Mutating a minibinder against a formaldehyde-activating enzyme domain

The target is a glutathione-dependent formaldehyde-activating enzyme domain-containing protein from Hypocreales.

Target sequence: MTTLKPKYKPFPMNLLSQPDNNLQTYTGNCHCGHIQFTVTISPPFPEHQVASCNCSICRRNGYLLIYPLRENVTITKGDGQEGQYRFNRRKATHKFCGRCGSSVFVDFNGQEAKDVIGVNVRLLNGVDLDDLALRFVDGASHPGEYRVD

Starting binder: QQQQKKKKKKLSAKELRALLRAYYQLYASYLASGWSDDDAAAKARADFRADPNVDDDLDFEFALFFQ

Backbone model:
């Protein structure tokens, strides 16, 4: 007789959508301003945890990432005009400004982690980048997958 | 002796949201790093369990939300 093991499931997003009284909205933009957006999070910075990942793409793009619900991010200029990059046939799409090169979003394209979007905190206005609650993420620990030919 | 066998307390909705946000941040970060869904979920679970503030009882309660 085989005992069924629990499987991971997508995050129960109904719990994430519950009201939170400690909200803050920030504006963000790429360097040239071609892409502009707002993001609403709880709690505000500096308490809001920020992912600092050492993986190959994160270190190269300079990511400091938060993962708000997609409904809490509004692209106010340049929507659909982002440059796009995927690697290793993964679902995550890394979005950047094709004019100035700023790394802006990580989009999961309605698949894994479909209810969130990654936002690069370095693009946010009114945020002290030296006063963040960083959570270090060991994304580089995945064995042997990144290569340069 | 009996002090160490306290009744399990249900997590509040706020506490559950905080734990689920923390797990999801890790999971999404590993996906962004190019990991497969299964590997990202397993690693995020392991990182969550390694947090010194997460004991076995809390980890067990958290795992029940993924069934």
């Amino acid at each position: 007789m085989t005992t069924l093991k629990p499987k991971y499931k997508p995050f129960p997003m109904n719990l994430l959508s519950q009201p939170d009284n400690n909200l803050q909205t920030y504006t963000g933009n790429c360097h040239c301003g071609h892409i502009q957006f707002t993001v609403t999070i709880s709690p505000p910075f500096p308490e809001h945890q920020v992912a600092s990942c050492n993986c190959s793409i994160c270190r190269r793009n300079g990511y400091l990432l938060i993962y708000p619900l997609r409904e809490n991010v509004t692209i106010t200029k340049g929507d659909g005009q982002e440059g796009q990059y995927r690697f290793n046939r993964r679902k995550a799409t890394h979005k950047f400004c094709g004019r100035c090169g700023s790394s802006v979003f990580v989009d999961f394209n309605g698949q894994e982690a479909k209810d969130v979007i990654g936002v690069n905190v370095r693009l946010l206005n009114g945020v002290d980048l030296d006063d963040l609650a960083l959570r270090f993420v060991d994304g580089a620990s995945h064995p042997g997958e990144y290569r340069v030919d | 002796q009996q002090q160490q066998k306290k009744k399990k307390k249900k997590l509040s909705a706020k506490e559950l949201r905080a734990l689920l946000r923390a797990y999801y941040q890790l999971y999404a970060s590993y996906l962004a790093s190019g990991w497969s869904d299964d590997d990202a979920a397993a690693k995020a679970r392991a990182d969550f369990r390694a947090d010194p503030n997460v004991d076995d009882d809390l980890d067990f309660e958290f795992a029940l939300f993924f069934q």

Every structure and outcome here is a computed prediction, not a laboratory measurement.

Does A28R/K43L raise, lower or preserve predicted binding? Result: Lowers it sharply. Ala28, in the binder's second helix, rests against target Tyr67 and Phe108, while Lys43, in the third, only grazes target Ser141. The mutant cannot be placed reliably. Arginine probably overfills alanine's small space, though the two mutations are not separated. The starting design remains the parent, the best so far.

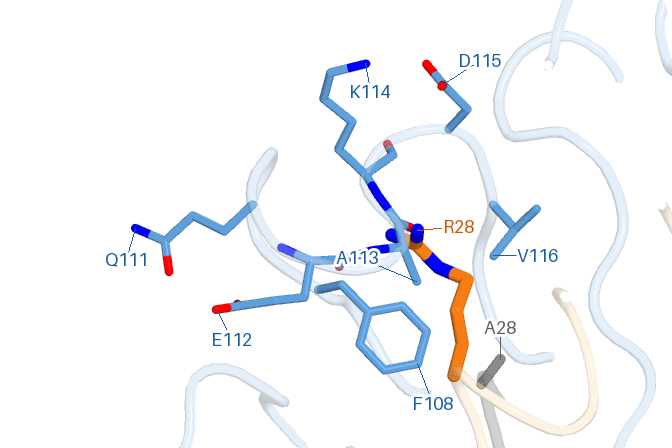
A28R overlaid on the parent's pose near target Phe108 and Glu112, with the old side chain gray, the new one orange and target residues blue. These views use one predicted model apiece and draw its polar contacts as dashes; the description keeps to bonds found in a majority of the models.

Does L26I/A42M/R45K retain, exceed or fall short of the parent's predicted binding? Result: Roughly retains it, and the parent stays. Ile26, in the second helix, meets target Arg135 as leucine does, although binder Ala22 loses its backbone hydrogen bond to that arginine. Third-helix positions 42 and 45 make no lasting contact before or after.

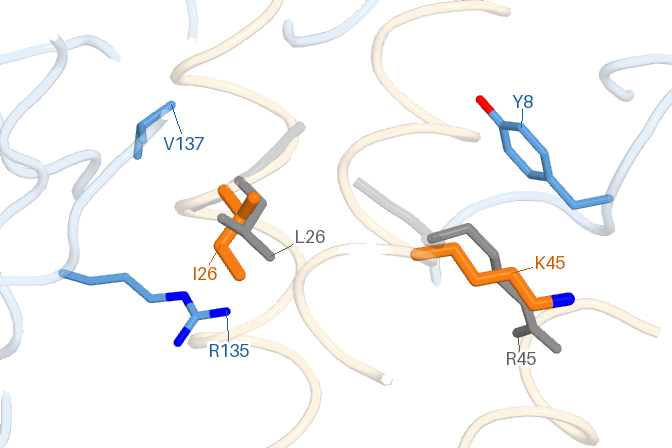
L26I and R45K with target Tyr8, Arg135 and Val137.

Is predicted binding preserved, improved or reduced following Y30F/A41Y? Result: Greatly reduced, with no dependable pose. Second-helix Tyr30 lies along target Val137, Asp138 and Gly139 and hydrogen-bonds to the Asp138 backbone. Phenylalanine lacks tyrosine's hydroxyl, which may matter, but third-helix Ala41, with no stable target contact, also becomes much bulkier.

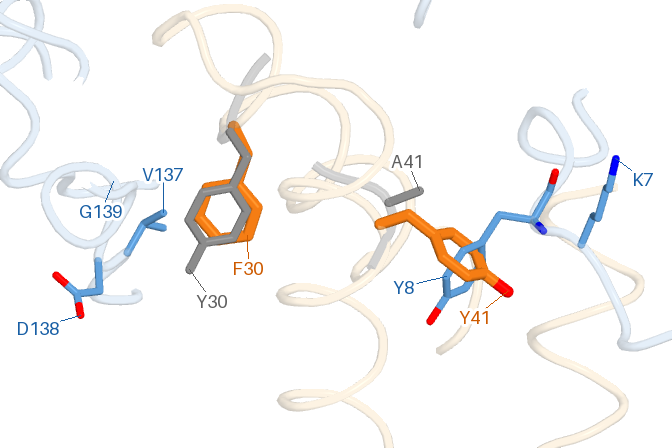
Y30F/A41Y overlaid on the parent's pose, with target Tyr8, Val137 and Asp138.

Is S29H/A41Y a predicted gain or loss for binding? Result: Seemingly a gain, and it becomes the parent. Second-helix Ser29 touches target Tyr67 and Val137. Histidine keeps both, reaches Ala51 and Cys53, and hydrogen-bonds to Tyr67, suggesting room for a polar ring. The binder shifts: its Gln25 bonds to the target's Tyr67 backbone, and its Leu20 loses contact. Tyr41 makes no lasting contact, so His29 is the likelier contributor. Its tolerance here also casts suspicion on Y30F in the previous mutant.

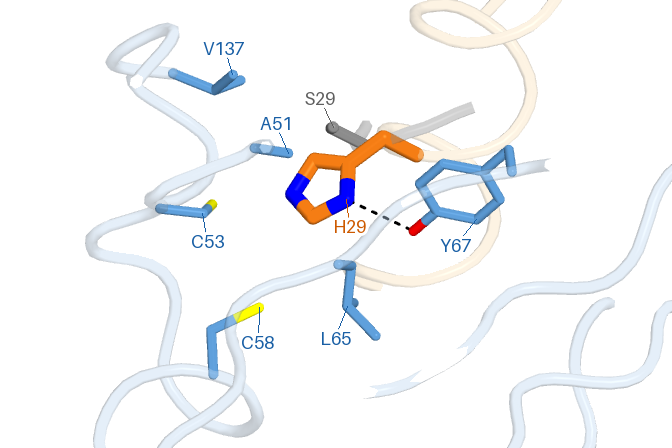
S29H with target Ala51, Cys53, Tyr67 and Val137.

Does Y23F/A28P/L31F make the binder less effective in the prediction? Result: Yes, far less, leaving no trustworthy pose. Along the second helix, Tyr23 only skims the target, Ala28 meets target Tyr67 and Phe108, and Leu31 meets Phe108 and Glu112. Proline could disrupt the helix, and phenylalanine at 31 could crowd the interface.

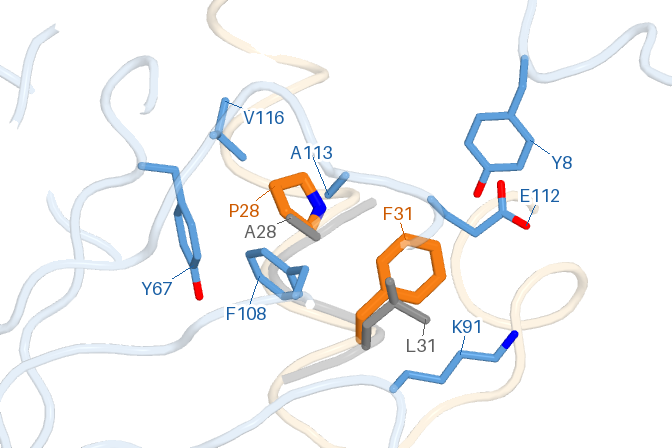
A28P and L31F with target Tyr67, Phe108 and Glu112.

Does L19Q/Y23F raise, lower or preserve predicted binding? Result: Lowers it. Leu19, early in the second helix, sits against target Leu16, and polar glutamine gives up that hydrophobic contact. Binder Phe23 gains contact with target Phe11, apparently without compensating.

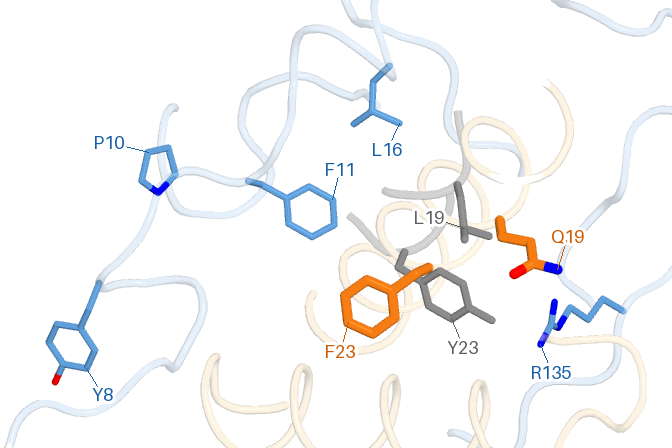
L19Q/Y23F with target Phe11 and Leu16.

Does A22H/D37W/D47L retain, exceed or fall short of the parent's predicted binding? Result: Exceeds it, and all three mutations carry forward. In the second helix, His22 keeps alanine's contact with target Phe11, adds Arg135 and hydrogen-bonds to Tyr8. In the third, Trp37 removes a negative charge beside target Glu112, and Leu47 reaches target Tyr8 where aspartate makes no lasting contact. Any of these could contribute.

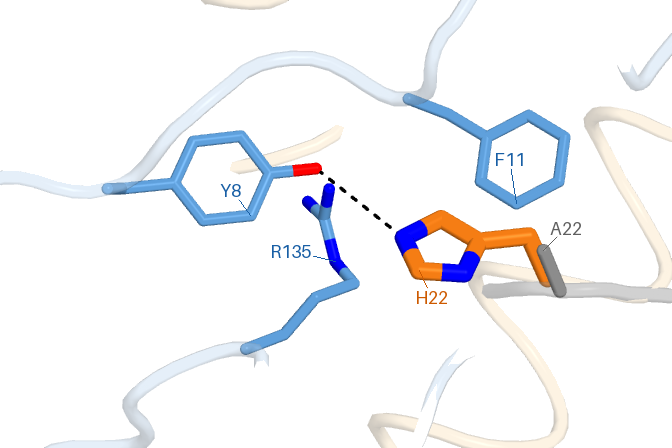
A22H with target Tyr8, Phe11 and Arg135.

Is predicted binding preserved, improved or reduced following L19F/R21N/L31E? Result: Severely reduced, and the pose becomes uncertain. All three lie in the second helix, where Arg21 now has no stable partner. Phenylalanine may fit target Phe11 and Leu16 less well than Leu19 does. Replacing Leu31 with glutamate puts a negative charge where leucine meets target Phe108 and Glu112, a plausible source of repulsion.

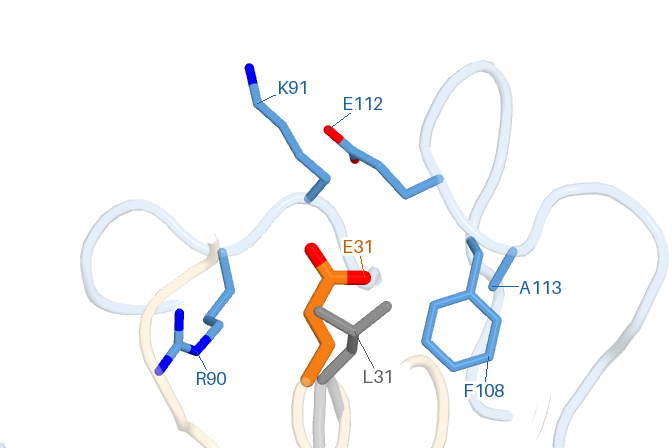
L31E with target Phe108 and Glu112.

Is L19R/D39N a predicted gain or loss for binding? Result: Seemingly a loss. Binder Arg19 abandons target Phe11 and Leu16 and merely brushes Met13, while binder Lys14 loses its salt bridge to target Asp20. In the third helix, Asn39 trades aspartate's hydrogen bond to target His142 for contact with Pro143.

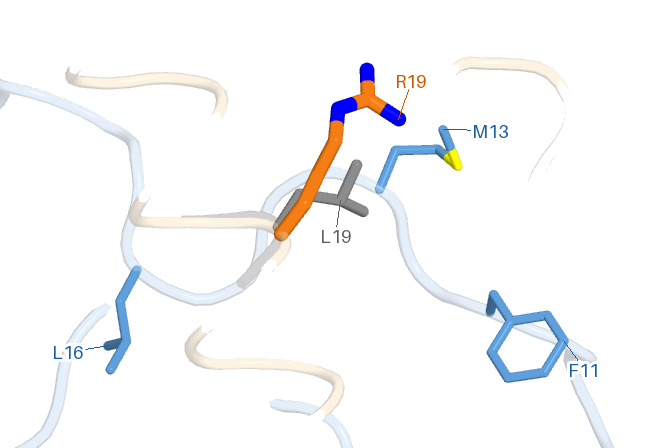
L19R with target Phe11, Met13 and Leu16.

Does E15T/Y30I make the binder less effective in the prediction? Result: Yes, much less. Thr15, near the start of the second helix, keeps glutamate's contact with target Leu16, but Ile30 loses tyrosine's contact with target Val137. Binder Ala18 and Ala32 also lose contacts. With both phenylalanine and isoleucine appearing in much poorer mutants, position 30 seems to prefer tyrosine specifically, though neither is tested alone.

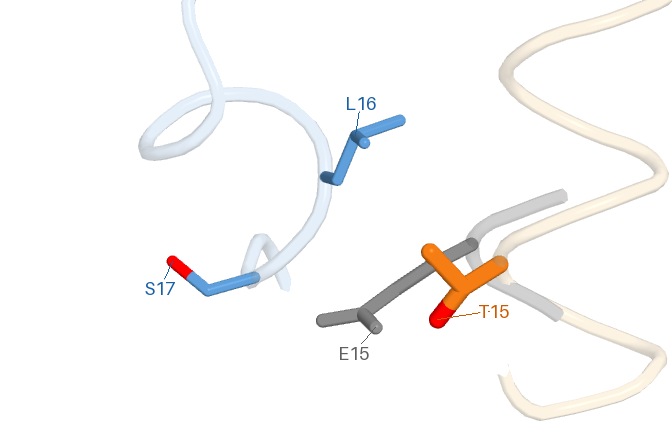
E15T with target Leu16 and Ser17.

Does L19Q/S36L raise, lower or preserve predicted binding? Result: Lowers it. Binder Gln19 loses leucine's contacts with target Phe11 and Leu16, and the pose shifts. In the loop after the second helix, Leu36 gains a backbone hydrogen bond to target His142, which serine only grazes. Glutamine at 19 now accompanies a decline with different partner mutations, pointing to the loss of leucine.

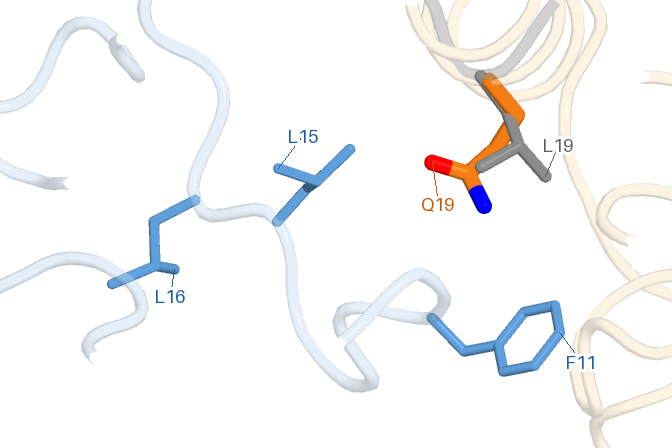
L19Q with target Phe11, Leu15 and Leu16.

Does H22Y/Y27F retain, exceed or fall short of the parent's predicted binding? Result: Roughly retains it, so the parent stays. Binder Tyr22 loses the hydrogen bond to target Tyr8 but keeps Phe11 and Arg135 and adds Gln49. Further along the helix, Phe27 keeps target Ala113 but loses the bond to the Glu112 backbone. The rings may matter more than these bonds.

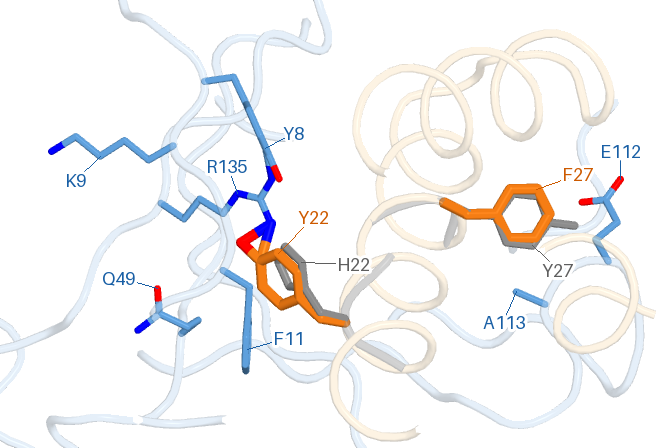
H22Y/Y27F with target Tyr8, Phe11, Glu112 and Arg135.

Is predicted binding preserved, improved or reduced following R21F/S33A? Result: Improved, making this the parent. Binder Phe21 settles against target Leu69 and Val116, hydrophobic partners that arginine leaves unused. Ala33, at the end of the second helix, keeps serine's contact with target Cys55. Binder Tyr24 also gains a hydrogen bond to the target's Ala113 backbone. Phe21 is the more evident explanation, but is not isolated.

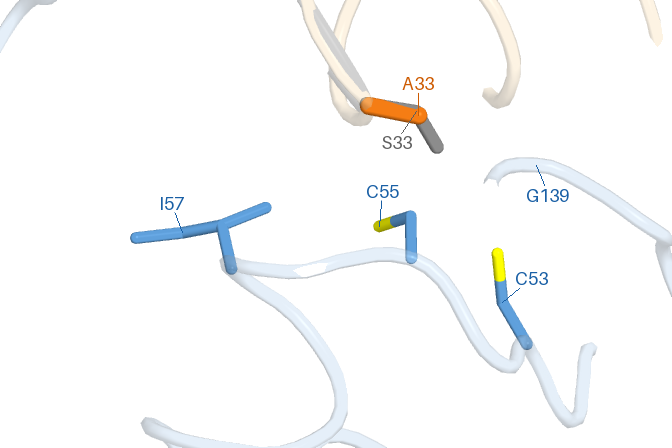
S33A with target Cys53, Cys55 and Ile57.

Is D39H/A63I a predicted gain or loss for binding? Result: Seemingly neither, and the parent stays. Binder His39 exchanges aspartate's hydrogen bond to target His142 for contact with Pro143. Position 63, in the fourth helix, has no lasting target contact with either side chain.

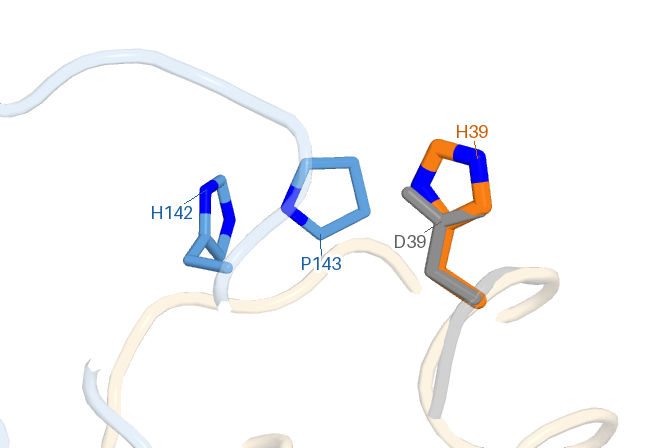
D39H with target His142 and Pro143.

Does D39H/K43R make the binder less effective in the prediction? Result: No, about equally effective, and neither mutation is kept. Binder His39 makes the same exchange, and Arg43 adds a hydrogen bond to target Ser141 that lysine lacks. The bond to His142 looks dispensable, which suggests L19R is the costlier half of L19R/D39N.

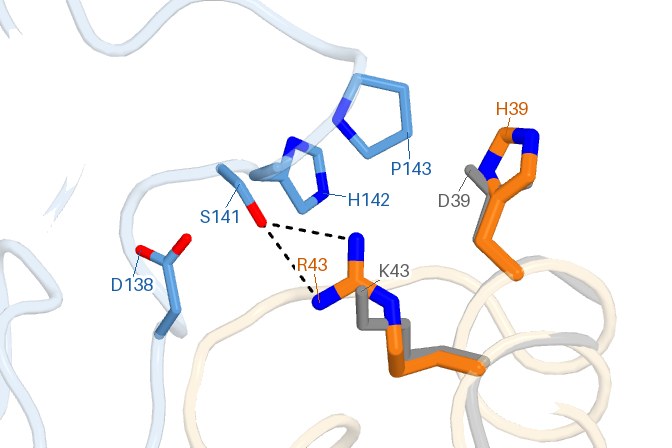
D39H/K43R with target Ser141, His142 and Pro143.

Does E15P/A32K raise, lower or preserve predicted binding? Result: Lowers it drastically, with no reliable placement. Second-helix Ala32 sits against target Val106, close enough for its backbone to hydrogen-bond to His94, so lysine probably cannot fit. Proline at 15 may also disturb the helix where it meets target Leu16.

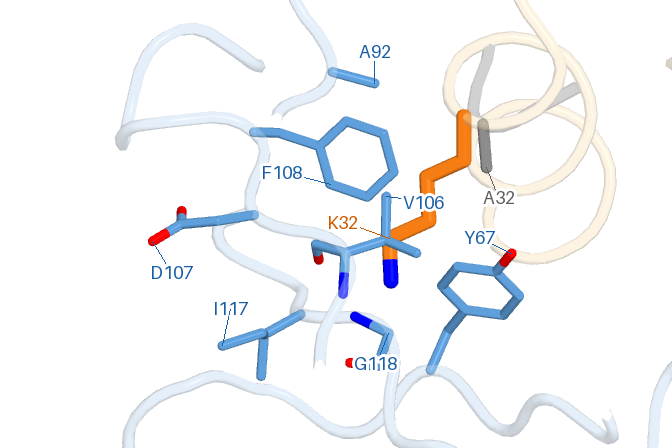
A32K overlaid on the parent's pose, with target Tyr67, Val106 and Phe108.

Does H22D/L31V/Q67N retain, exceed or fall short of the parent's predicted binding? Result: Falls short of it. Binder Asp22 loses histidine's contacts with target Tyr8, Phe11 and Arg135, consistent with a preference for a ring here. Shorter Val31 keeps target Phe108 but loses Glu112. The binder's last residue, 67, has little contact either way.

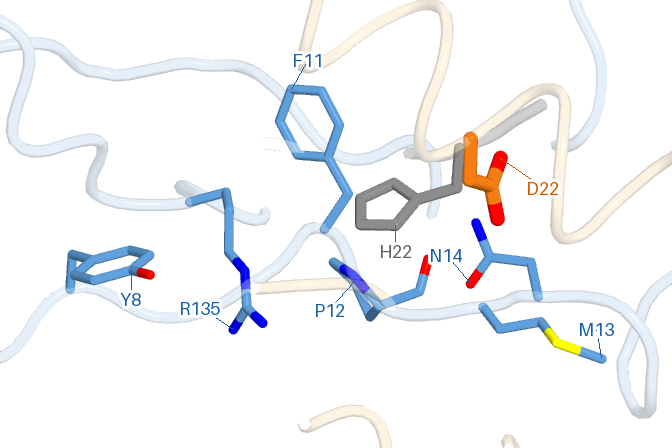
H22D with target Tyr8, Phe11 and Arg135.

Is predicted binding preserved, improved or reduced following E15Q/A32S? Result: Essentially preserved, and the parent stays. Binder Gln15 keeps target Leu16 and adds a hydrogen bond to Ser17. Ser32 keeps alanine's contacts and adds a bond to target Tyr67. A small side chain seems to fit, but the extra bonds bring no clear benefit.

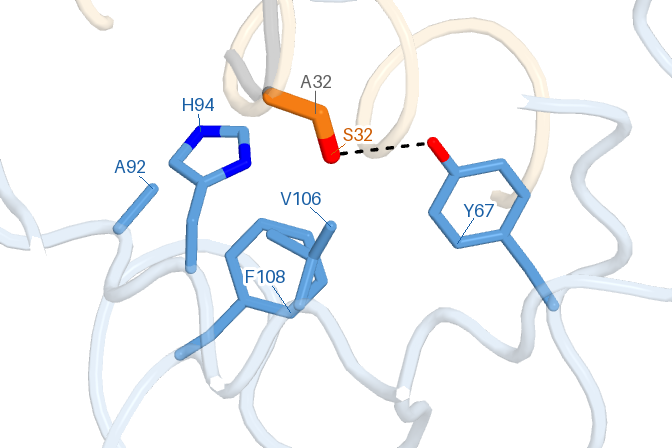
A32S with target Tyr67, His94 and Val106.

The best design combines S29H/A41Y, A22H/D37W/D47L and R21F/S33A. Its predicted binding is far better than the start's, and its modelled interface is confident.

Final binder: QQQQKKKKKKLSAKELRALLFHYYQLYAHYLAAGWSWDDAYAKARALFRADPNVDDDLDFEFALFFQ

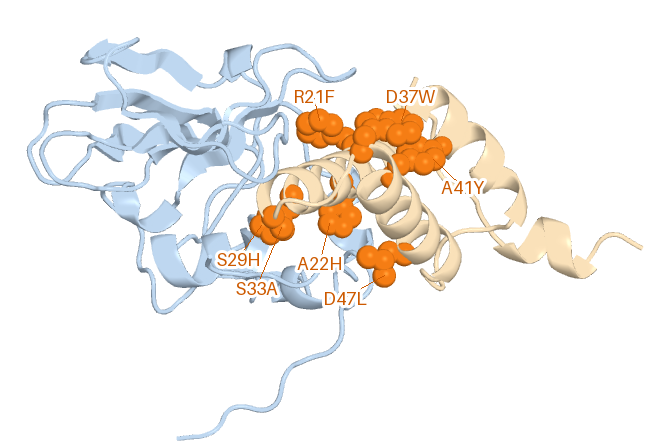
The final complex, with the target pale blue, the binder pale orange and side chains that differ from the start as orange spheres.

The predictions favor an interface carried by the binder's second helix, although every mutation is judged alongside others. They favor leucine at 19 against target Phe11 and Leu16, phenylalanine at 21 against Leu69 and Val116, and histidine or tyrosine at 22 against Phe11 and Arg135. Further along, they favor histidine at 29 beside target Tyr67, tyrosine at 30 on Val137, leucine at 31 on Phe108, and small side chains at 28, 32 and 33. Outside that helix, the best design has leucine at 47 against target Tyr8 and no negative charge at 37, while positions 39 and 43 look tolerant.

The predictions argue against polar or charged residues at 19, aspartate at 22, replacing Tyr30, long side chains at 28 or 32, proline in the second helix, and acidic groups beside target Glu112. Filling available space with well-matched rings appears to help more than simply adding hydrogen bonds.